# A nanobody against a DUF3168 domain protein, mutation by mutation

The surface covered here is one face of a small bacterial protein. Its middle is made of strands that offer aromatic and greasy side chains, and its edges are mostly acidic, with loops running alongside. A binder therefore has to fill a hydrophobic patch and also deal with a good deal of negative charge. The target is a DUF3168 domain-containing protein from Bacillaceae, and the binder is a nanobody.

Target sequence: MTKLYDAQQAVFRCLKADNELRNSVTGVYDYVPDSTEFPYIVLGRVYSTPAPKTKTSEGETIEVTLDVWSTYKGKKETSDIVNLIKSALLSEEFEIDEADVIDQEIKSIEILEEDNELFHGTVVFEIILDME

Starting nanobody: EVQLVESGGGLVQAGGSLRLSCAASGSIEDSYGMRWYRQAPGKQRELVASIYYGGPRHYVDSVKGRFTISRDNAENTLYLQMNSLKPEDTAVYYCWDRQVGGGVTDYWGQGTQVTVSS

The two are predicted to dock like this:
Amino acid sequence: MTKLYDAQQAVFRCLKADNELRNSVTGVYDYVPDSTEFPYIVLGRVYSTPAPKTKTSEGETIEVTLDVWSTYKGKKETSDIVNLIKSALLSEEFEIDEADVIDQEIKSIEILEEDNELFHGTVVFEIILDME
Amino acid sequence: EVQLVESGGGLVQAGGSLRLSCAASGSIEDSYGMRWYRQAPGKQRELVASIYYGGPRHYVDSVKGRFTISRDNAENTLYLQMNSLKPEDTAVYYCWDRQVGGGVTDYWGQGTQVTVSS
């Protein structure tokens, strides 16, 4: 049984509860309504693979992608929000029902200017689980 | 691999509407984003609209409020609804897709002509 949704929801709740993020974005979404105002965070791709060195045969590596969208001219707003996401995730001790959290880390951060001065920040967060 | 084929272009009078389609031969599930570009005779190709997976739709100022980009993942098709057309919108319209999986690859369609008469 995969804990993909449980992990996704734990990350989502962590970000929604963070006071600094609340002051910095219009919202944190797993589905973005039309006409949502910038800047915002959305849960992107969530991906699960078997974890190769757990004490059970059902360990999982879960990657959660968090996307920041901003129209602020330049990378500063996107960078500030990405740093707030990093801080919130790394300070959280995640608890996933019927699983041990073996490790959690930020795998990558990227900030790109897309077209027409639209800025896109991406944080890839990884949780490694051993099933109870 | 993805192949992109545009359709829906044609001749229309100013103030009219057209809907462009871009059919993809493969899955667009791993698409980072899709765009419409256009190129008028003697001019450089320019961005018209973008749609990003899980992200916003974005438009160049000259078409904002008149054009709508959308996509249907089940049909592997990108759309551009073009309303309140102006002669300045006359161009060849191109579909573009960026795939990210094992590297970044950009795919282009062959283009469809849109002609807006006054």

Numbers count straight along each chain as shown, not by an antibody scheme. On the target, the strands contribute Tyr40, Val42, Leu43, Gly44, Arg45, Asp67, Trp69, Glu114, Asp115, Leu118 and His120, while Asp30 to Asp34, Phe38, Thr71 and Asn116 sit in loops. On the binder, the first loop runs roughly from residue 26 to 35 and the second from 50 to 59.

Structures and outcomes alike were computed, not measured in an experiment. Each candidate was compared with the parent sequence, meaning the best design up to that point.

## Tyr52 to aspartate, Pro56 to valine

This candidate put aspartate in place of Tyr52 and valine in place of Pro56, both in the binder's second loop. The starting design had no reliable modelled pose, so the old contacts of these residues were unknown.

With both mutations on the binder, predicted binding was down versus the parent sequence, which stayed as it was. The candidate had no reliable pose either, so contacts can't explain the result. Aspartate does swap a large aromatic side chain for a small negative one, a doubtful trade near an acidic surface.

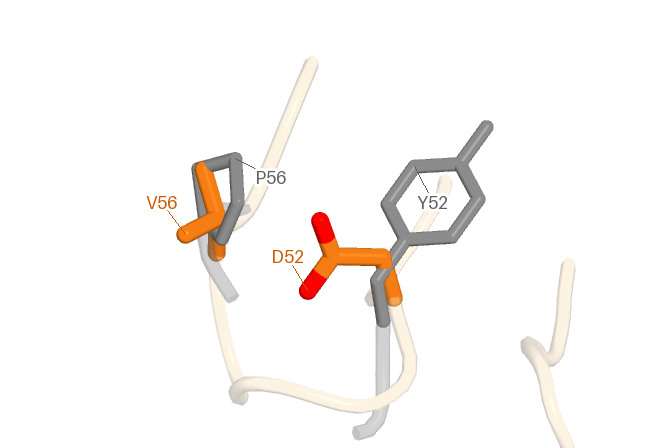
Aspartate in place of Tyr52 and valine in place of Pro56, with old side chains gray, new ones orange and target residues blue, though no target residue is close enough to be drawn. In every panel, a dashed line is a polar contact in that particular model; the text follows the consensus of the predictions, so the two can differ.

## Ser50 to alanine, Tyr52 to glutamate

Next came alanine in place of Ser50, at the start of the second loop, together with glutamate in place of Tyr52. Again, the parent sequence gave no trustworthy contacts for either residue.

Per the model, the pair probably lowered affinity for the target, and neither mutation was kept. No dependable pose came with it, so the cause is open. Glutamate is longer than aspartate but carries the same negative charge, so the same worry about acidic neighbors applies.

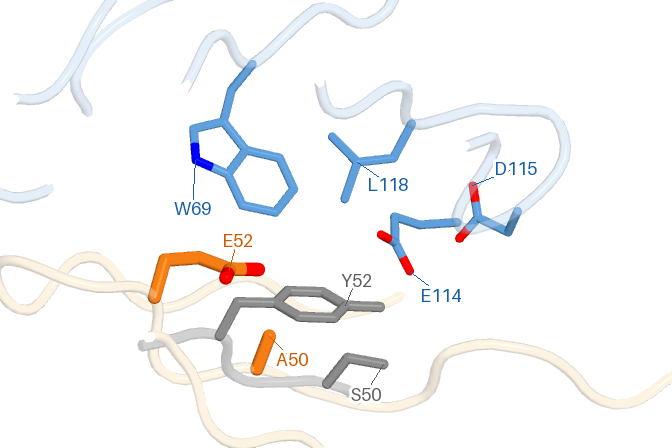
Glutamate in place of Tyr52 and alanine in place of Ser50, with the target's Trp69, Glu114, Asp115 and Leu118.

## Gly33 to valine, Gly54 to methionine

Here two glycines gained side chains: valine replaced Gly33 in the first loop, and methionine replaced Gly54 in the second. What the glycines had touched was not known.

Predicted binding with the two mutations improved, and both were carried forward. Met54 now packed against the target's Gly44, while Val33 made no lasting contact with the target. The new hydrophobic contact at 54 may have helped, but the mutations came together, so neither can be given the credit.

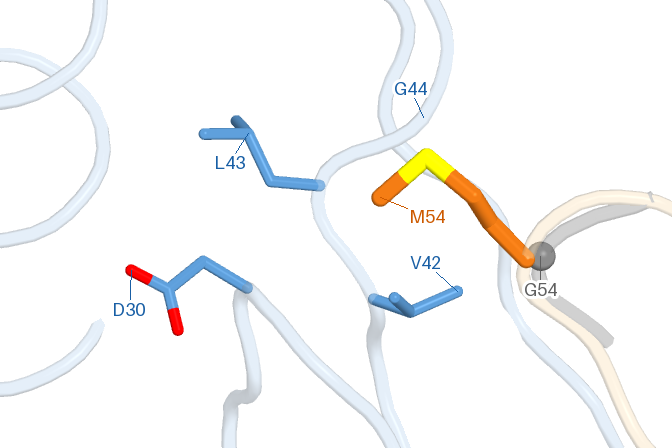
Methionine in place of Gly54, with the target's Asp30, Val42, Leu43 and Gly44.

## Arg35 to tyrosine, Gly55 to phenylalanine

This candidate replaced Arg35, at the end of the first loop, with tyrosine, and Gly55 in the second loop with phenylalanine. In the parent sequence, Arg35 formed a salt bridge with the target's Asp115, and Gly55 only grazed Tyr40 and Trp69.

The binder bearing both was predicted to underperform the parent sequence by a wide margin, and it was dropped. Its pose was not reliable, so new contacts can't be read. Tyrosine has no positive charge to pair with Asp115, which may be part of the loss, though the bulky phenylalanine could be at fault too.

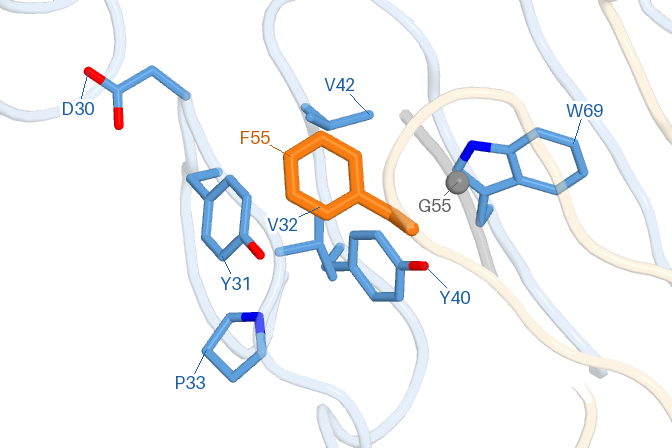
Phenylalanine in place of Gly55, laid onto the earlier design's pose, with the target's Asp30, Tyr31, Val32, Pro33, Tyr40, Val42 and Trp69.

## Met54 to lysine, His58 to phenylalanine

Both mutations were in the second loop: lysine in place of Met54, which packed on Gly44, and phenylalanine in place of His58. The histidine side chain hydrogen-bonded to the backbone of the target's Asn116 and packed on Asn116 and Leu118.

Scored against the target, this variant showed a predicted gain in affinity and became the new parent sequence. Lys54 formed a salt bridge with the target's Asp30, hydrogen-bonded to the backbone of Asp30 and Leu43, and packed on Val42. Phe58 packed on Asp115 and Asn116. Elsewhere, the backbones of the binder's Asp30 and Ser31 bonded to the target's Arg45, and Tyr52 bonded to the backbone of Asp115. A positive charge facing Asp30 is a likely contributor, but the effect of Phe58 was not separated from it.

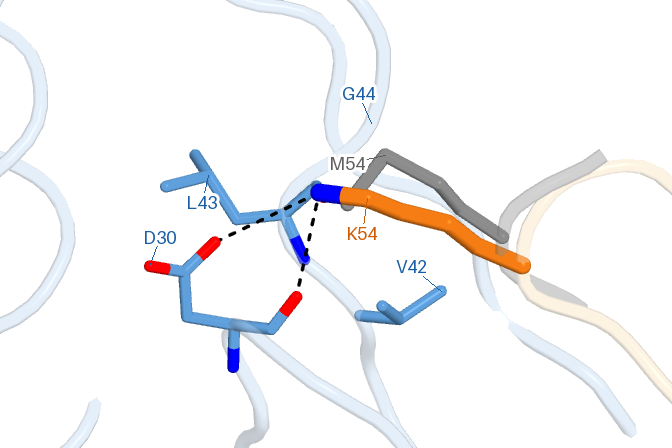
Lysine in place of Met54, with the target's Asp30, Val42, Leu43 and Gly44.

## Lys54 to arginine, Pro56 to glycine

Arginine in place of Lys54 kept the positive charge on a larger group. Glycine in place of Pro56 removed a side chain that had packed on the target's Phe38, Trp69 and Leu118.

With these mutations on the binder, predicted binding was far down versus the parent sequence, which was retained. The candidate lost its reliable pose. Glycine has no side chain to fill the hydrophobic patch, a plausible cost, but the test can't say how much the arginine contributed.

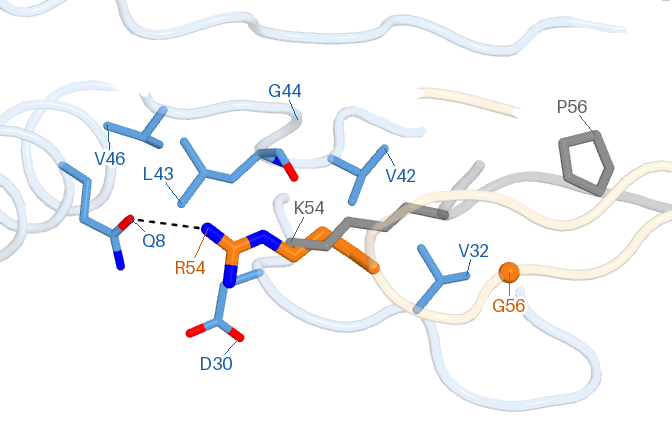
Arginine in place of Lys54 and glycine in place of Pro56, with the target's Gln8, Asp30, Val32, Val42, Leu43, Gly44 and Val46.

## Ser50 to asparagine, Tyr53 to arginine

Asparagine replaced Ser50, which had hydrogen-bonded to the target's Asp115. Arginine replaced Tyr53, which had packed on Gly44 and Arg45.

Per the model, this pair probably lowered affinity for the target, so the parent sequence stood. Asn50 had only a faint contact with Asp115, and Arg53 an equally faint one with Arg45. Tyr52 picked up a hydrogen bond to Glu114 but lost its bond to the backbone of Asp115, and the first loop's backbone bonds to Arg45 disappeared. Arginine facing the target's own arginine puts like charges together, which probably didn't help.

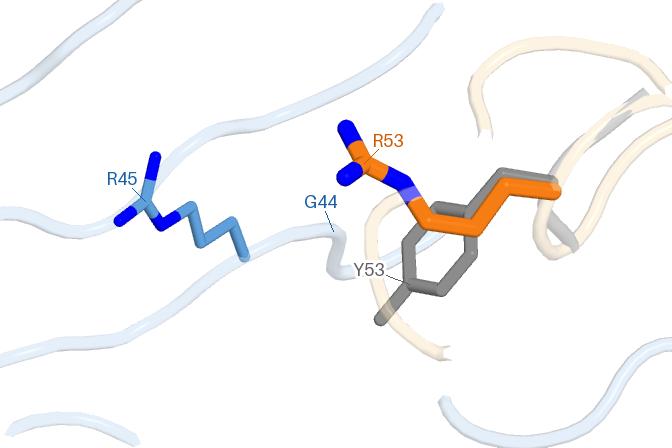
Arginine in place of Tyr53, with the target's Gly44 and Arg45.

## Lys54 to glutamine, Pro56 to tyrosine

Glutamine took the place of Lys54, with its salt bridge to Asp30, its bonds to the backbone of Asp30 and Leu43, and its packing on Val42. Tyrosine took the place of Pro56, which packed on Phe38, Trp69 and Leu118.

Predicted binding with the two mutations worsened, and they were discarded. The modelled binder shifted on the surface. Gln54 packed on Tyr40 and Trp69, and Tyr56 on Phe38 and Leu118. Tyr32 now packed on Trp69, and Tyr53 bonded to Asp67 and Trp69 but left Gly44. The first loop's backbone bonds to Arg45 were lost. Glutamine is neutral and can't replace the salt bridge to Asp30, a likely part of the loss.

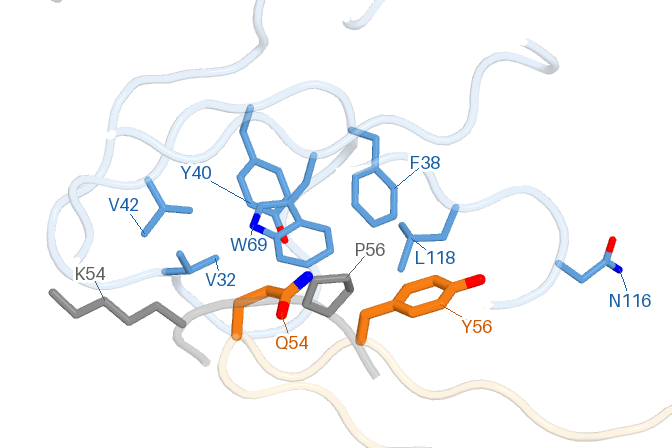
Glutamine in place of Lys54 and tyrosine in place of Pro56, with the target's Val32, Phe38, Tyr40, Val42, Trp69, Asn116 and Leu118.

## Glu29 to serine, Pro56 to valine

Serine replaced Glu29, a first-loop residue without a lasting target contact. Valine replaced Pro56, which still packed on Phe38, Trp69 and Leu118 in the parent sequence.

The binder bearing both was predicted to outperform the parent sequence by a wide margin, and both mutations were carried forward. The pose shifted again, and Val56 packed on Tyr40 and Trp69. Lys54 gained a backbone-to-backbone bond with Val32, Arg57 packed on Asp34, and Phe58 packed on Thr71. The first loop's backbone bonds to Arg45 and Tyr32's packing on His120 were lost. Valine's compact hydrophobic side chain suits the two aromatics, but Ser29 touched nothing lasting, and its share is unknown.

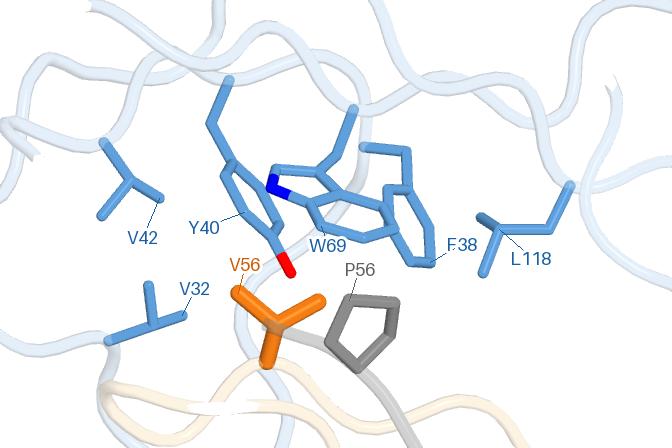
Valine in place of Pro56, with the target's Val32, Phe38, Tyr40, Val42, Trp69 and Leu118.

## Tyr32 to proline, Arg57 to tyrosine

Proline replaced Tyr32 in the first loop, which hydrogen-bonded to Glu114 and His120 and packed on Glu114. Tyrosine replaced Arg57 in the second loop, which packed on Asp34 and formed a salt bridge with it.

Scored against the target, this variant showed a large predicted loss in affinity, and the parent sequence was kept. Pro32 made no lasting contact. Tyr57 hydrogen-bonded to the backbone of Ser35, and Lys54 also packed on Tyr31. One new bond probably didn't make up for the lost charge pair and Tyr32's contacts, though the two losses can't be weighed separately.

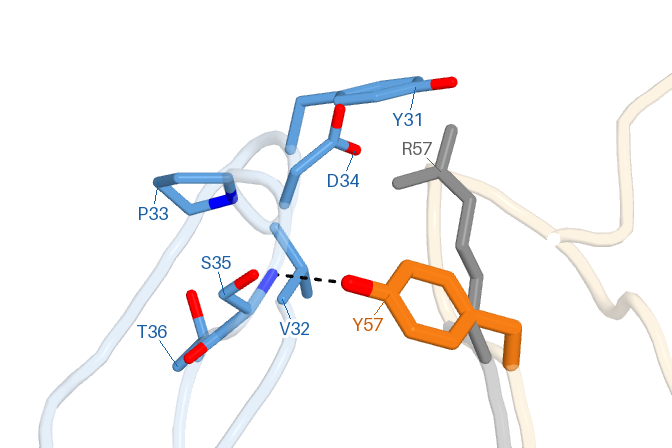
Tyrosine in place of Arg57, with the target's Tyr31, Val32, Pro33, Asp34, Ser35 and Thr36.

## Tyr52 to leucine, Tyr59 to tryptophan

Leucine replaced Tyr52, which now packed on Trp69, Glu114 and Leu118. Tryptophan replaced Tyr59, at the end of the second loop, which made only slight contact with Asp34.

With this pair on the binder, predicted binding was far down versus the parent sequence, and neither mutation was kept. No reliable pose remained. Leucine is hydrophobic but smaller than tyrosine and not aromatic, so it may have filled the site poorly. The tryptophan's part is unclear.

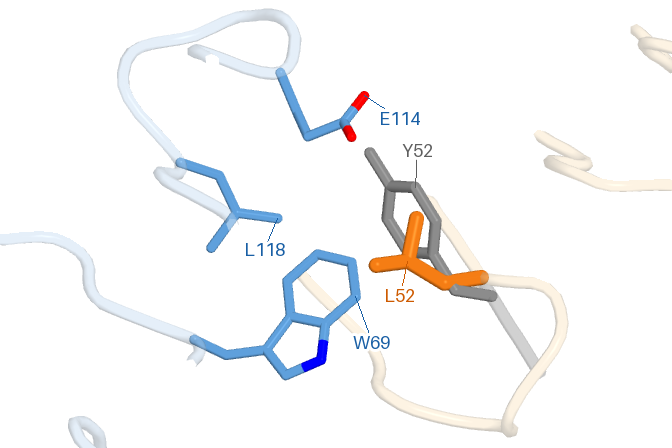
Leucine in place of Tyr52, laid onto the earlier design's pose, with the target's Trp69, Glu114 and Leu118.

## Tyr52 to arginine, Tyr53 to glutamate

Two neighboring tyrosines became charged. Arginine replaced Tyr52, with its packing on Trp69, Glu114 and Leu118, and glutamate replaced Tyr53, which packed on Gly44 and hydrogen-bonded to Asp67.

Per the model, the double change probably lowered affinity for the target severely, and the parent sequence stayed. The pose was no longer reliable. Glutamate near Asp67 would bring two negative charges together, one likely problem, but the loss can't be divided between the positions.

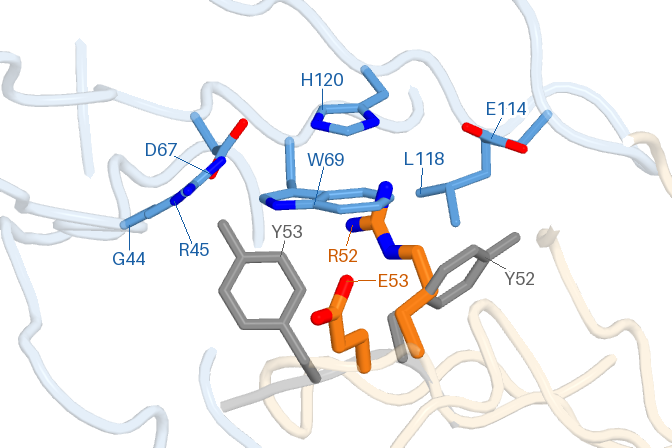
Arginine in place of Tyr52 and glutamate in place of Tyr53, laid onto the earlier design's pose, with the target's Gly44, Arg45, Asp67, Trp69, Glu114, Leu118 and His120.

## Tyr52 to phenylalanine, Gly55 to tryptophan

Phenylalanine in place of Tyr52 removed only a hydroxyl from a residue packed on Trp69, Glu114 and Leu118. Tryptophan in place of Gly55 put the largest side chain where glycine had just brushed Tyr31 and Val32.

Predicted binding with these mutations worsened greatly, and they were not carried forward. Phe52 kept all three of its packing contacts, and Trp55 packed on Tyr31 and Val32. Lys54, however, lost its salt bridge with Asp30, its backbone bond with Val32 and its packing on Val42. The bulk of tryptophan next door may have displaced the lysine.

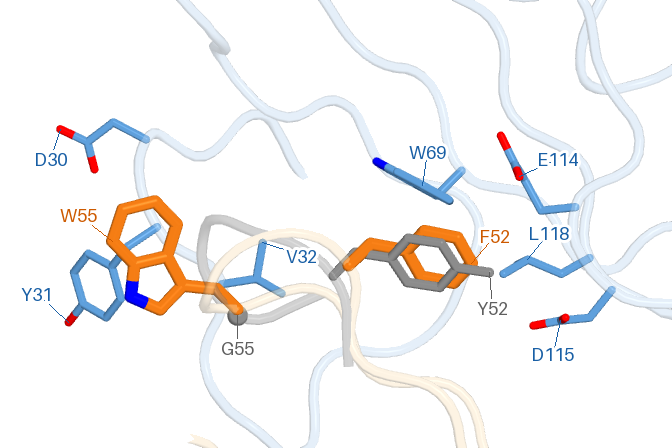
Phenylalanine in place of Tyr52 and tryptophan in place of Gly55, with the target's Asp30, Tyr31, Val32, Trp69, Glu114, Asp115 and Leu118.

## Tyr53 to arginine, Phe58 to serine

Arginine was tried again in place of Tyr53, which packed on Gly44 and bonded to Asp67. Serine replaced Phe58, which packed on Thr71, Asn116 and Leu118.

The binder bearing both was predicted to underperform the parent sequence, which remained in place. Arg53 held no lasting contact, and Ser58 kept only a marginal one with Leu118. Serine is small and polar, so it probably could not replace the surface that phenylalanine had covered.

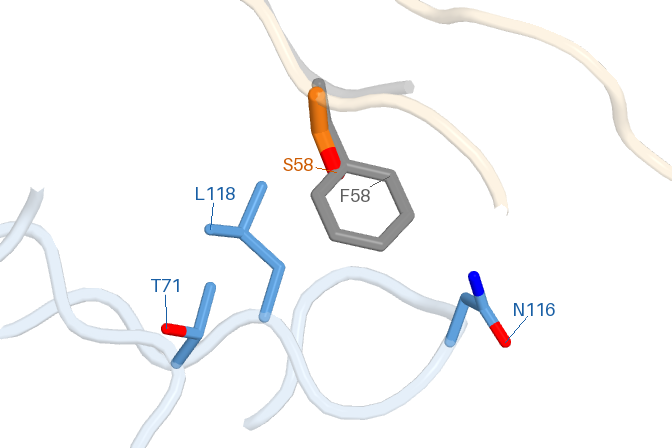
Serine in place of Phe58, with the target's Thr71, Asn116 and Leu118.

## Tyr53 to alanine, Gly55 to valine

Alanine replaced Tyr53, with its packing on Gly44 and its hydrogen bond to Asp67. Valine replaced Gly55, which had slight contact with Tyr31 and Val32.

Scored against the target, this variant showed a large predicted loss in affinity, and neither mutation was adopted. It had no reliable pose. Alanine can neither cover as much surface as tyrosine nor form its side-chain bond to Asp67, which likely mattered, but valine at 55 may have added to the damage.

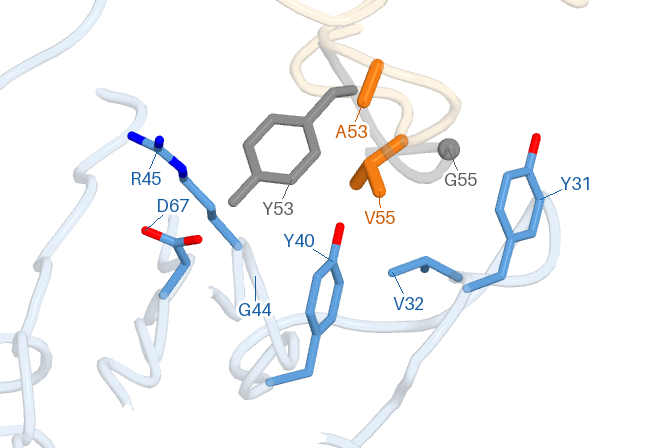
Alanine in place of Tyr53 and valine in place of Gly55, laid onto the earlier design's pose, with the target's Tyr31, Val32, Tyr40, Gly44, Arg45 and Asp67.

## The best design

The best candidate was the one that added Ser29 and Val56 to the earlier Val33, Lys54 and Phe58. It was predicted to bind far better than the starting nanobody, with a confident modelled interface.

Final nanobody: EVQLVESGGGLVQAGGSLRLSCAASGSISDSYVMRWYRQAPGKQRELVASIYYKGVRFYVDSVKGRFTISRDNAENTLYLQMNSLKPEDTAVYYCWDRQVGGGVTDYWGQGTQVTVSS

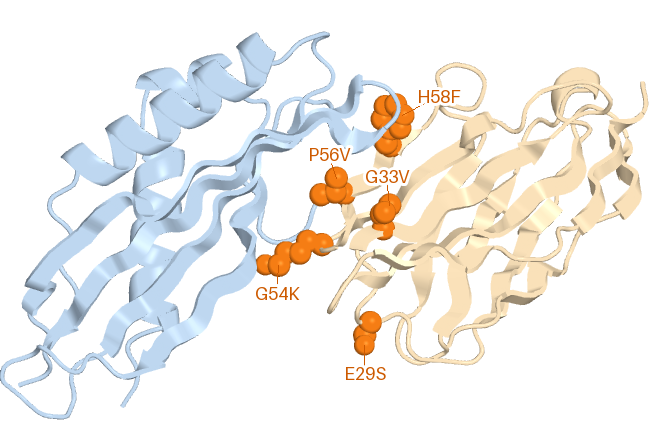
The whole final complex, with the target pale blue, the binder pale orange and the side chains that differ from the start shown as orange spheres.

## What this target wants from a binder

The predictions favored a second loop that mixes aromatic, hydrophobic and positively charged side chains. Position 52 favored tyrosine: aspartate, glutamate, leucine, arginine and phenylalanine all came in losing pairs, although phenylalanine kept the packing. Tyrosine also looked best at 53, against Gly44 and Asp67, where arginine, glutamate and alanine all lost.

Positive charge belonged opposite the acidic residues. Lys54 faced Asp30, Arg57 faced Asp34, and Arg35 faced Asp115. At 54, the losses with arginine and glutamine hint that lysine's size and charge both mattered, but each came with a change at 56.

Position 56 favored a compact hydrophobic residue, valine, near Tyr40 and Trp69, and phenylalanine at 58 covered Thr71, Asn116 and Leu118. In the first loop, Tyr32 reached Glu114 and His120. Leu47, in the framework, packed on Asn116 but was never varied.

The predictions advise against acidic residues at 52 and 53, arginine at 53, and bulk at 55, where phenylalanine, tryptophan and valine each appeared in a heavily losing pair. Every candidate changed two positions at once, so these are leanings to be tested one mutation at a time, and real binding remains unknown.